# Tuning an antibody Fv against YolD-like protein

The target was YolD-like protein: MAKAKVAKRPTRDEFELEELGNQLVDAKNEDSEILLTVWGRSEQVRGVIVNMDSRTRLVHVQDAEVLNKVPFMDIMRVDYPRD

The starting Fv, numbered sequentially along each chain (H: heavy, L: light, target residues unprefixed), was: VH: EVKLLESGGGLVQPGGSQKLSCAASGFKSTIQLMSWVRQAPGKGLEWIGEIFVLLQTYNYTPSLKDKFIISRDNAKNTLYLQMSKVRSEDTALYYCARLEDNAMAYWGQGTTLTVSS VL: DIVMTQAAFSNPVTLGTSASISCRSSKSVLDSDGNYLFYWYLQKPGQSPQLLIYQLKNRASGVPDRFSSSGSGTDFTLRISRVEAEDVGVYYCAQLLGSTYTFGGGTKLEIK

All structures and binding changes here were predicted by computer, and none was measured.

## Round 1

H:L33F, in CDR-H1, improved predicted affinity over the starting design and became the reference against which the next round was judged.

Both leucine and phenylalanine lay against S54 and R55, in a target loop. The flat ring may have covered the long arginine side chain better. The surroundings also adjusted: the backbone of H:S29 gained a hydrogen bond to E14, H:F52 reached F72, and H:L54 traded E18 for G21. The backbones of L:G98 and L:S99 lost their hydrogen bonds to R55, so a better design did not have to keep every polar contact.

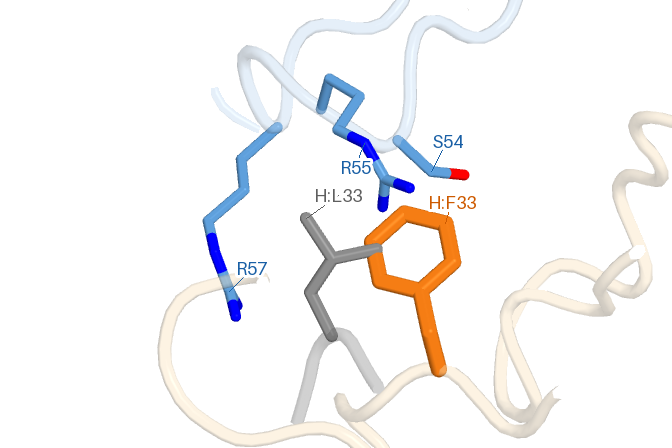
H:L33F beside S54, R55 and R57, with the old side chain gray, the new one orange and target residues blue. Each close-up shows one of several predicted models, with close polar atoms joined by dashes; some don't hold up in repeat predictions, and the text doesn't count them.

## Round 2

With H:T30L + H:L55F, the binder was expected to bind more tightly, and both mutations were carried forward.

In CDR-H1, H:T30 had only grazed E14 and L17, whereas leucine rested against the helical residues E14 and E18. Glutamate has a short hydrocarbon stem that a nonpolar neighbor can use. In CDR-H2, H:L55 had touched L24, M52 and F72. Phenylalanine gave up L24 but spread across M52, D53, S54, R57 and F72, spanning strand, loop and helix. H:F52 lost F72 and H:L54 lost G21. Broader coverage plausibly explained the gain, though this round could not divide the credit.

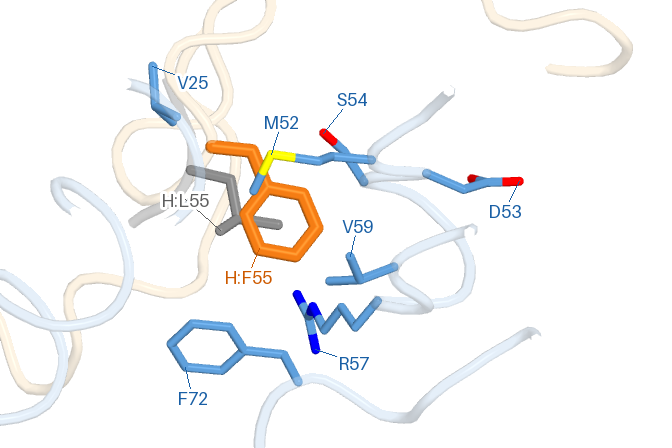
H:L55F among V25, M52, D53, S54, R57, V59 and F72.

## Round 3

According to the prediction, H:F55S made the binder far worse at holding the target, and the reference stood.

No reliable bound arrangement emerged, so the serine's contacts could not be read. A small polar side chain could hardly replace a ring that had covered the surface from M52 to F72. Because the mutation came alone, it was strong evidence that this position anchored the modelled interface.

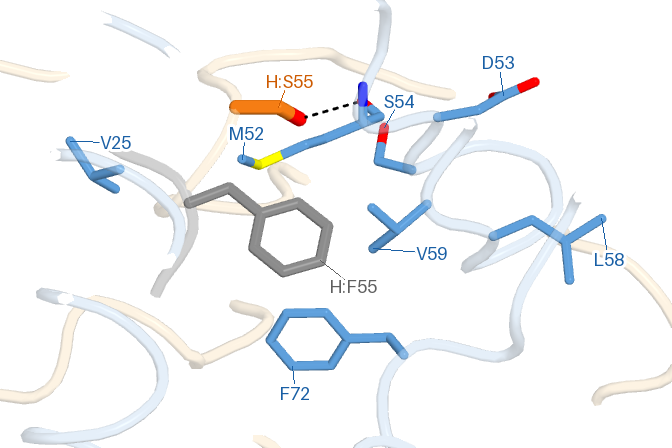
H:F55S with V25, M52, D53, S54, L58, V59 and F72.

## Round 4

H:K28T + H:I31D + H:N102D + L:S99N was favorable for predicted binding, and the whole set entered the reference.

H:I31 had reached R57 through a backbone hydrogen bond, while aspartate formed a salt bridge with it. In CDR-H3, aspartate at H:102 likewise turned a hydrogen bond with R55 into a salt bridge and still leaned against that residue. Acids are natural partners for arginine, which suggested a reason for the gain without proving it.

The other changes were subtler. H:T28 skimmed E14 as the lysine had, and L:N99 brushed R55 where serine had made no lasting contact. The backbone of H:L30 also gained a hydrogen bond to E14.

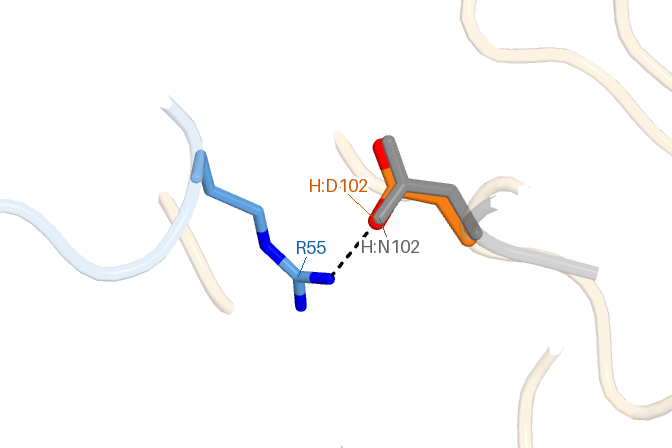
H:N102D beside R55.

## Round 5

The H:L54I + H:D102Q variant was predicted to bind more loosely than the reference and was set aside.

Isoleucine kept the leucine's contact with F72 and added L17. Glutamine, longer than aspartate and uncharged, lost the salt bridge and only just reached R55. The H:L30 backbone bond to E14 disappeared too. The weakened hold on R55 may have outweighed the added nonpolar contact, but the branched isoleucine could also have carried a cost.

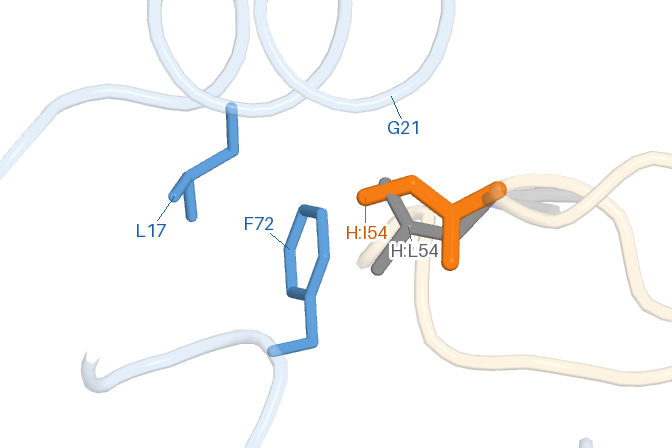
H:L54I near L17, G21 and F72.

## Round 6

Carrying H:L30F + H:D31E + H:T57L + L:L96F, the binder bound far worse in the model, so none of these mutations was kept.

The variant could not be placed on the target with confidence. In the reference, H:L30 had engaged E14 and E18, H:D31 had paired with R57, H:T57 had skimmed M52 and S54, and L:L96 had rested on R55. Every replacement was larger, so crowding was a reasonable guess, although no single culprit could be identified.

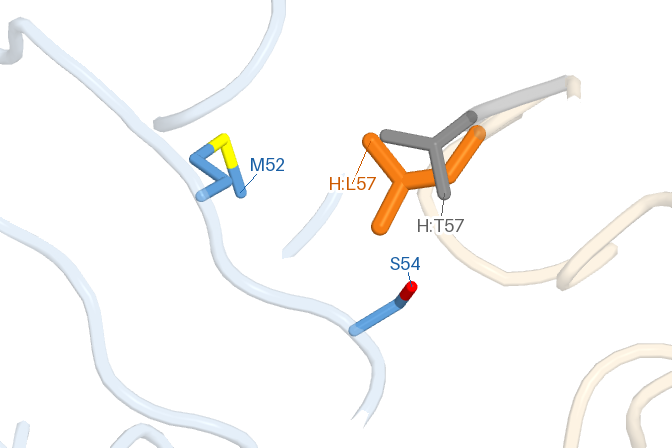
H:T57L near M52 and S54, with the variant laid onto the earlier design's pose.

## Round 7

For H:F55I + H:T57V, predicted affinity fell far below that of the reference, which stayed in place.

Again there was no trustworthy complex to inspect. Isoleucine preserved the nonpolar character of H:55 but lacked the broad face that had covered M52, F72 and their neighbors. Valine removed a hydroxyl from near M52 and S54. Together with round 3, this suggested that shape mattered at H:55, though the valine may have contributed.

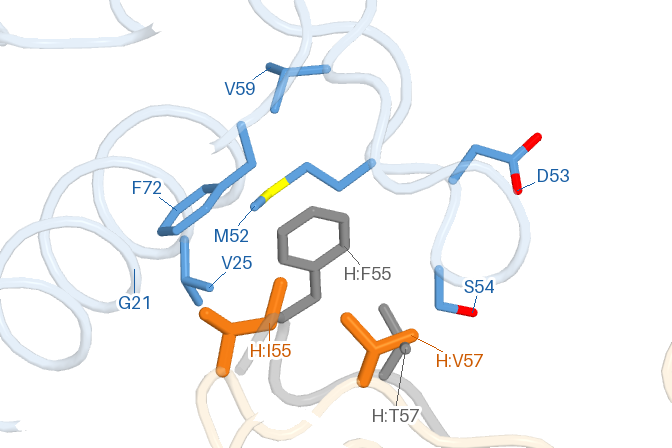
H:F55I + H:T57V, laid onto the earlier design's pose, with G21, V25, M52, D53, S54, V59 and F72.

## Round 8

With H:T28N + H:F52R + H:L54E + H:D102Y, binding was expected to be much weaker, and the variant was dropped.

The model gave no dependable pose, leaving only the old contacts to reason from. Arginine at H:52 put a positive charge where a ring had lain against S54 and R57. Glutamate at H:54 put a charge where leucine had met the nonpolar F72, and tyrosine removed the acid that had paired with R55. Any of these could have hurt. H:T28, with only a glancing contact to E14, seemed to have less to lose.

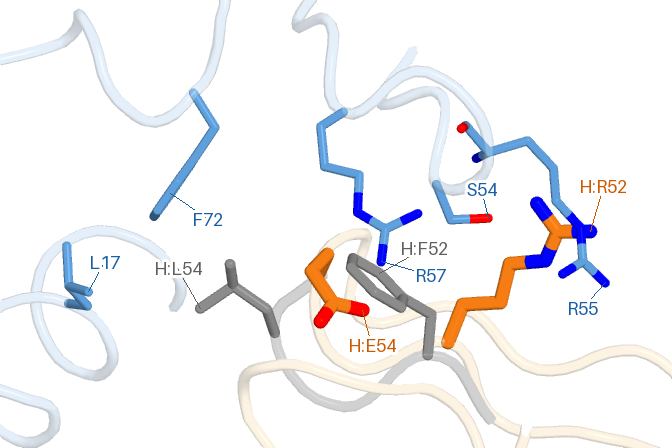
H:L54E + H:F52R, laid onto the earlier design's pose, with L17, S54, R55, R57 and F72.

## Round 9

The prediction had H:S29I + H:D31N + H:D101N + L:T100I holding the target better, and this variant became the reference.

Asparagine at H:31 exchanged the salt bridge with R57 for hydrogen bonds through both backbone and side chain. A charge was evidently not required there. H:I29 lost the serine's faint contact with E14, while H:101 and L:100 had no stable contact before or after.

Nearby, H:T57 gained a hydrogen bond to S54, and H:L30 lay against E14 in place of its backbone bond. The mutations that did not touch the target might have adjusted the loops, but the contacts did not settle where the gain came from.

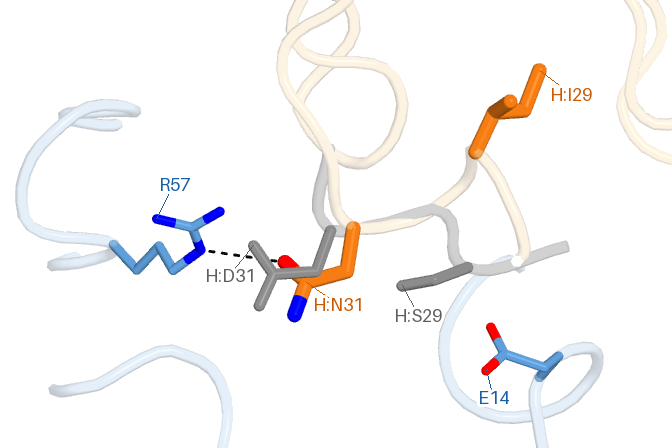
H:D31N + H:S29I with E14 and R57.

## Round 10

H:F33N + H:E50D + H:L54Y + H:L99P was strongly unfavorable for predicted binding and was not retained.

The binder shifted on the target. Asparagine at H:33 lost the ring's contacts with S54 and R55 and only grazed R57. Aspartate at H:50 kept the charge but, one carbon shorter, no longer bridged to R55. Proline lost the slight contact of H:L99 with the same arginine. Hydrogen bonds from H:T57 to S54 and L:N99 to R55 also went, as did the contact of H:N74 with E18.

H:Y54 added L17 and E18 to its contact with F72, and H:F55 reached V59. These gains apparently could not repay the loss of so much support around R55.

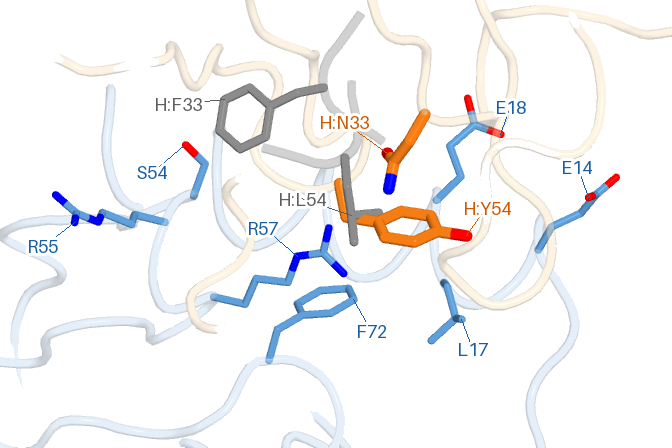
H:L54Y + H:F33N with E14, L17, E18, S54, R55, R57 and F72.

## Round 11

H:E50Y + H:F52H came out as likely to bind far more loosely, leaving the reference unchanged.

Tyrosine at H:50 replaced the salt bridge to R55 with a marginal contact. The smaller, more polar histidine at H:52 kept S54 but lost R57, and L:L96 no longer rested on R55. As in round 10, losing the H:E50 salt bridge accompanied a large decline, although neither round tested it alone.

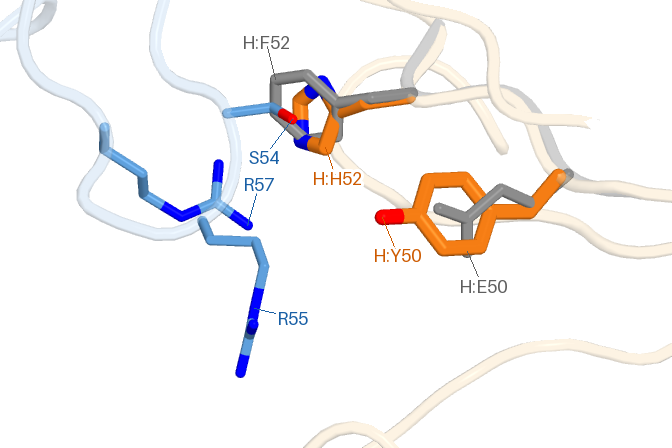
H:F52H + H:E50Y with S54, R55 and R57.

## Round 12

Carrying H:L99G, the binder was predicted to bind about as well as the reference, which was kept.

This CDR-H3 leucine had been at the very edge of R55, and glycine made no persistent contact. Removing the whole side chain cost nothing apparent, so being near an important target residue did not itself make a position important.

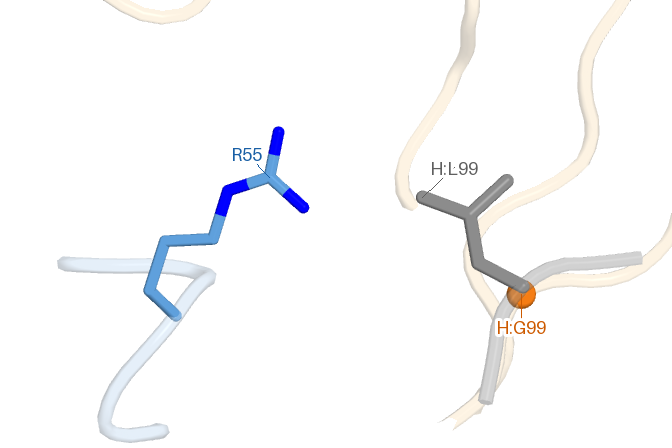
H:L99G near R55.

## Round 13

H:D102N + L:A60N left predicted affinity essentially unchanged, and neither mutation was adopted.

Asparagine at H:102 replaced the salt bridge to R55 with a hydrogen bond. L:60, in CDR-L2, stayed clear of the target in both forms. This tempered the readings of rounds 4 and 5: the charge at H:102 looked dispensable here. A short polar side chain seemed sufficient, whereas the longer glutamine had failed to engage R55 well.

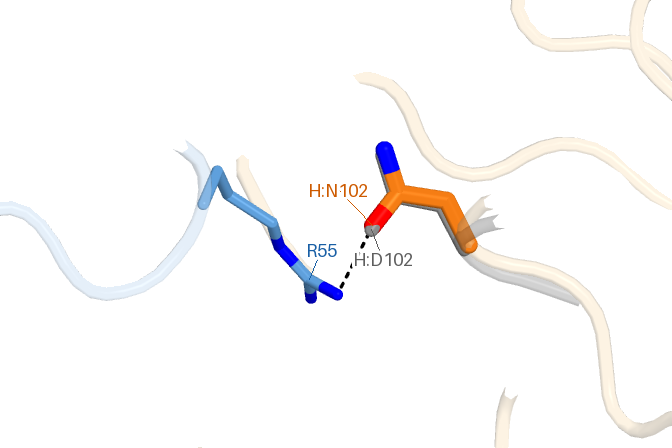
H:D102N beside R55.

## Round 14

With H:F52L + H:L54M + H:F55S + H:D102N, the binder was expected to bind far less tightly, and the set was discarded.

No convincing pose was obtained. H:F55S had already produced such a result alone, while H:D102N had been tolerated in round 13. Loss of the H:55 ring was therefore the simplest explanation. The round said little about whether leucine at H:52 could cover S54 and R57, or whether methionine at H:54 suited F72.

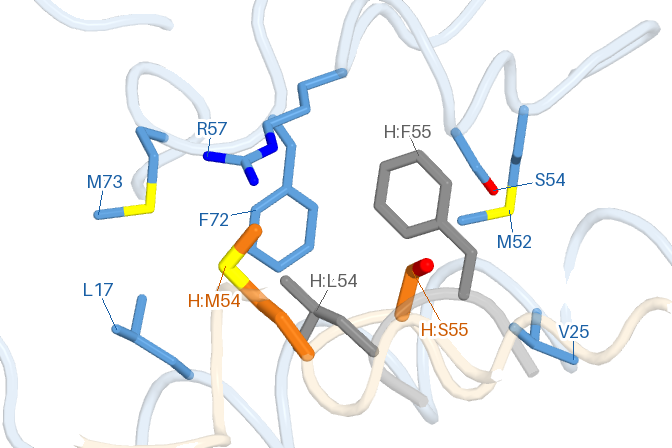
H:F55S + H:L54M with L17, V25, M52, S54, R57, F72 and M73.

## Round 15

According to the model, H:L30H + H:N31E + H:L54V + L:N99Q made the binder much worse at holding the target, so the reference remained.

Histidine at H:30 kept E14 but swapped E18 for L17. Glutamate at H:31 formed no salt bridge with R57. It abandoned the asparagine's hydrogen bonds and lay against L17 and M73, poor company for a charge. H:T28 also lost a hydrogen bond to E14.

Valine at H:54 still touched F72, and L:Q99 kept the hydrogen bond to R55 while lying closer against it. The damage therefore seemed most likely to lie in CDR-H1.

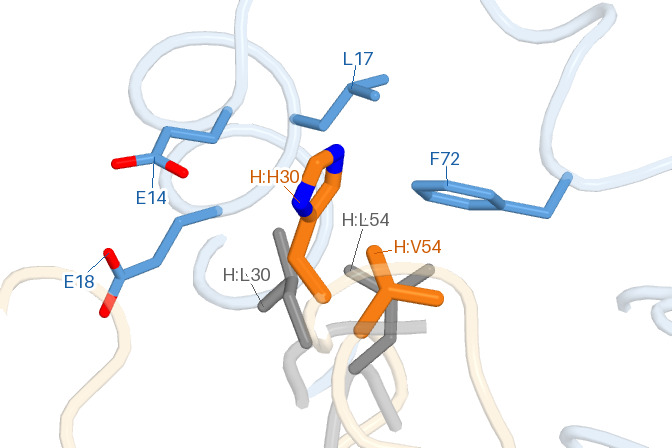
H:L30H + H:L54V with E14, L17, E18 and F72.

## Round 16

H:T28S + H:F52Y + H:L99D + L:L30V was unfavorable for predicted binding and did not replace the reference.

Serine preserved the threonine's hydrogen bond and close contact with E14. Tyrosine kept S54 and R57 and added a hydrogen bond to R57. Aspartate at H:99 turned a faint contact with R55 into a salt bridge, H:L54 gained L17, and L:30 remained out of contact.

These contacts did not explain the decline. Polar groups must shed water to pair up, a cost that may have exceeded the benefit here.

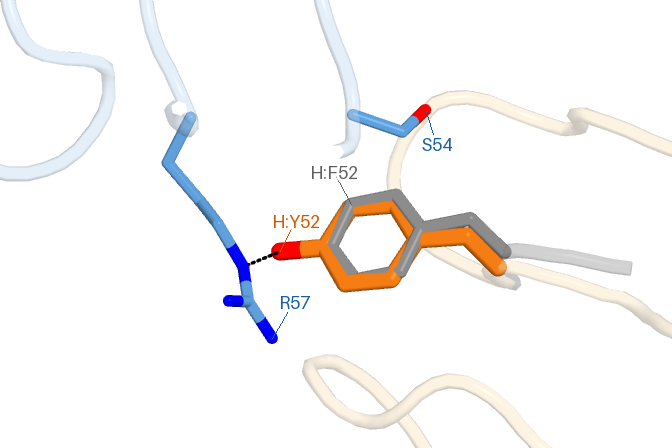
H:F52Y beside S54 and R57.

## The final design

The best design overall came from round 9 and combined the changes of rounds 1, 2, 4 and 9. It was predicted to bind far better than the starting Fv, with a confidently modelled interface.

Its sequence was: VH: EVKLLESGGGLVQPGGSQKLSCAASGFTILNQFMSWVRQAPGKGLEWIGEIFVLFQTYNYTPSLKDKFIISRDNAKNTLYLQMSKVRSEDTALYYCARLENDAMAYWGQGTTLTVSS VL: DIVMTQAAFSNPVTLGTSASISCRSSKSVLDSDGNYLFYWYLQKPGQSPQLLIYQLKNRASGVPDRFSSSGSGTDFTLRISRVEAEDVGVYYCAQLLGNIYTFGGGTKLEIK

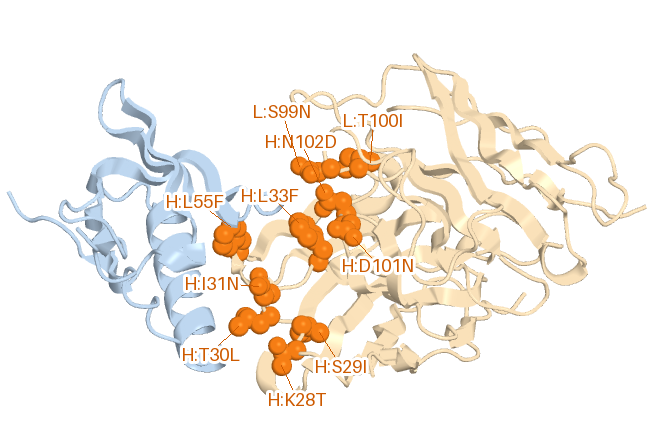
The final complex, with the target pale blue, the binder pale orange and side chains that differ from the start as orange spheres.

## What the predictions favored

The clearest preference was for phenylalanine at H:55, covering M52, D53, S54, R57 and F72. A second ring at H:33, over S54 and R55, was the only mutation to improve predicted binding on its own. H:F52 against S54 and R57 and H:L54 against F72 completed this nonpolar core, though their replacements were only tested in combinations.

Around R55, the predictions favored glutamate at H:50 and a short polar residue, aspartate or asparagine, at H:102, with L:L96 and L:N99 alongside. H:99 could do without a side chain. R57 was well served by aspartate or asparagine at H:31, and the best design had asparagine.

Along the helical surface, that design used H:T28 and H:L30 at E14, H:L30 and the framework residue H:N74 at E18, and H:Q56 at N22 and V25. H:T57 added a hydrogen bond to S54.

The predictions argued most firmly against shrinking H:55. More tentatively, they disfavored replacing H:E50, lengthening H:31 to glutamate, putting charges at H:52 and H:54, and enlarging several contact residues at once. Extra hydrogen bonds and salt bridges did not reliably improve predicted binding.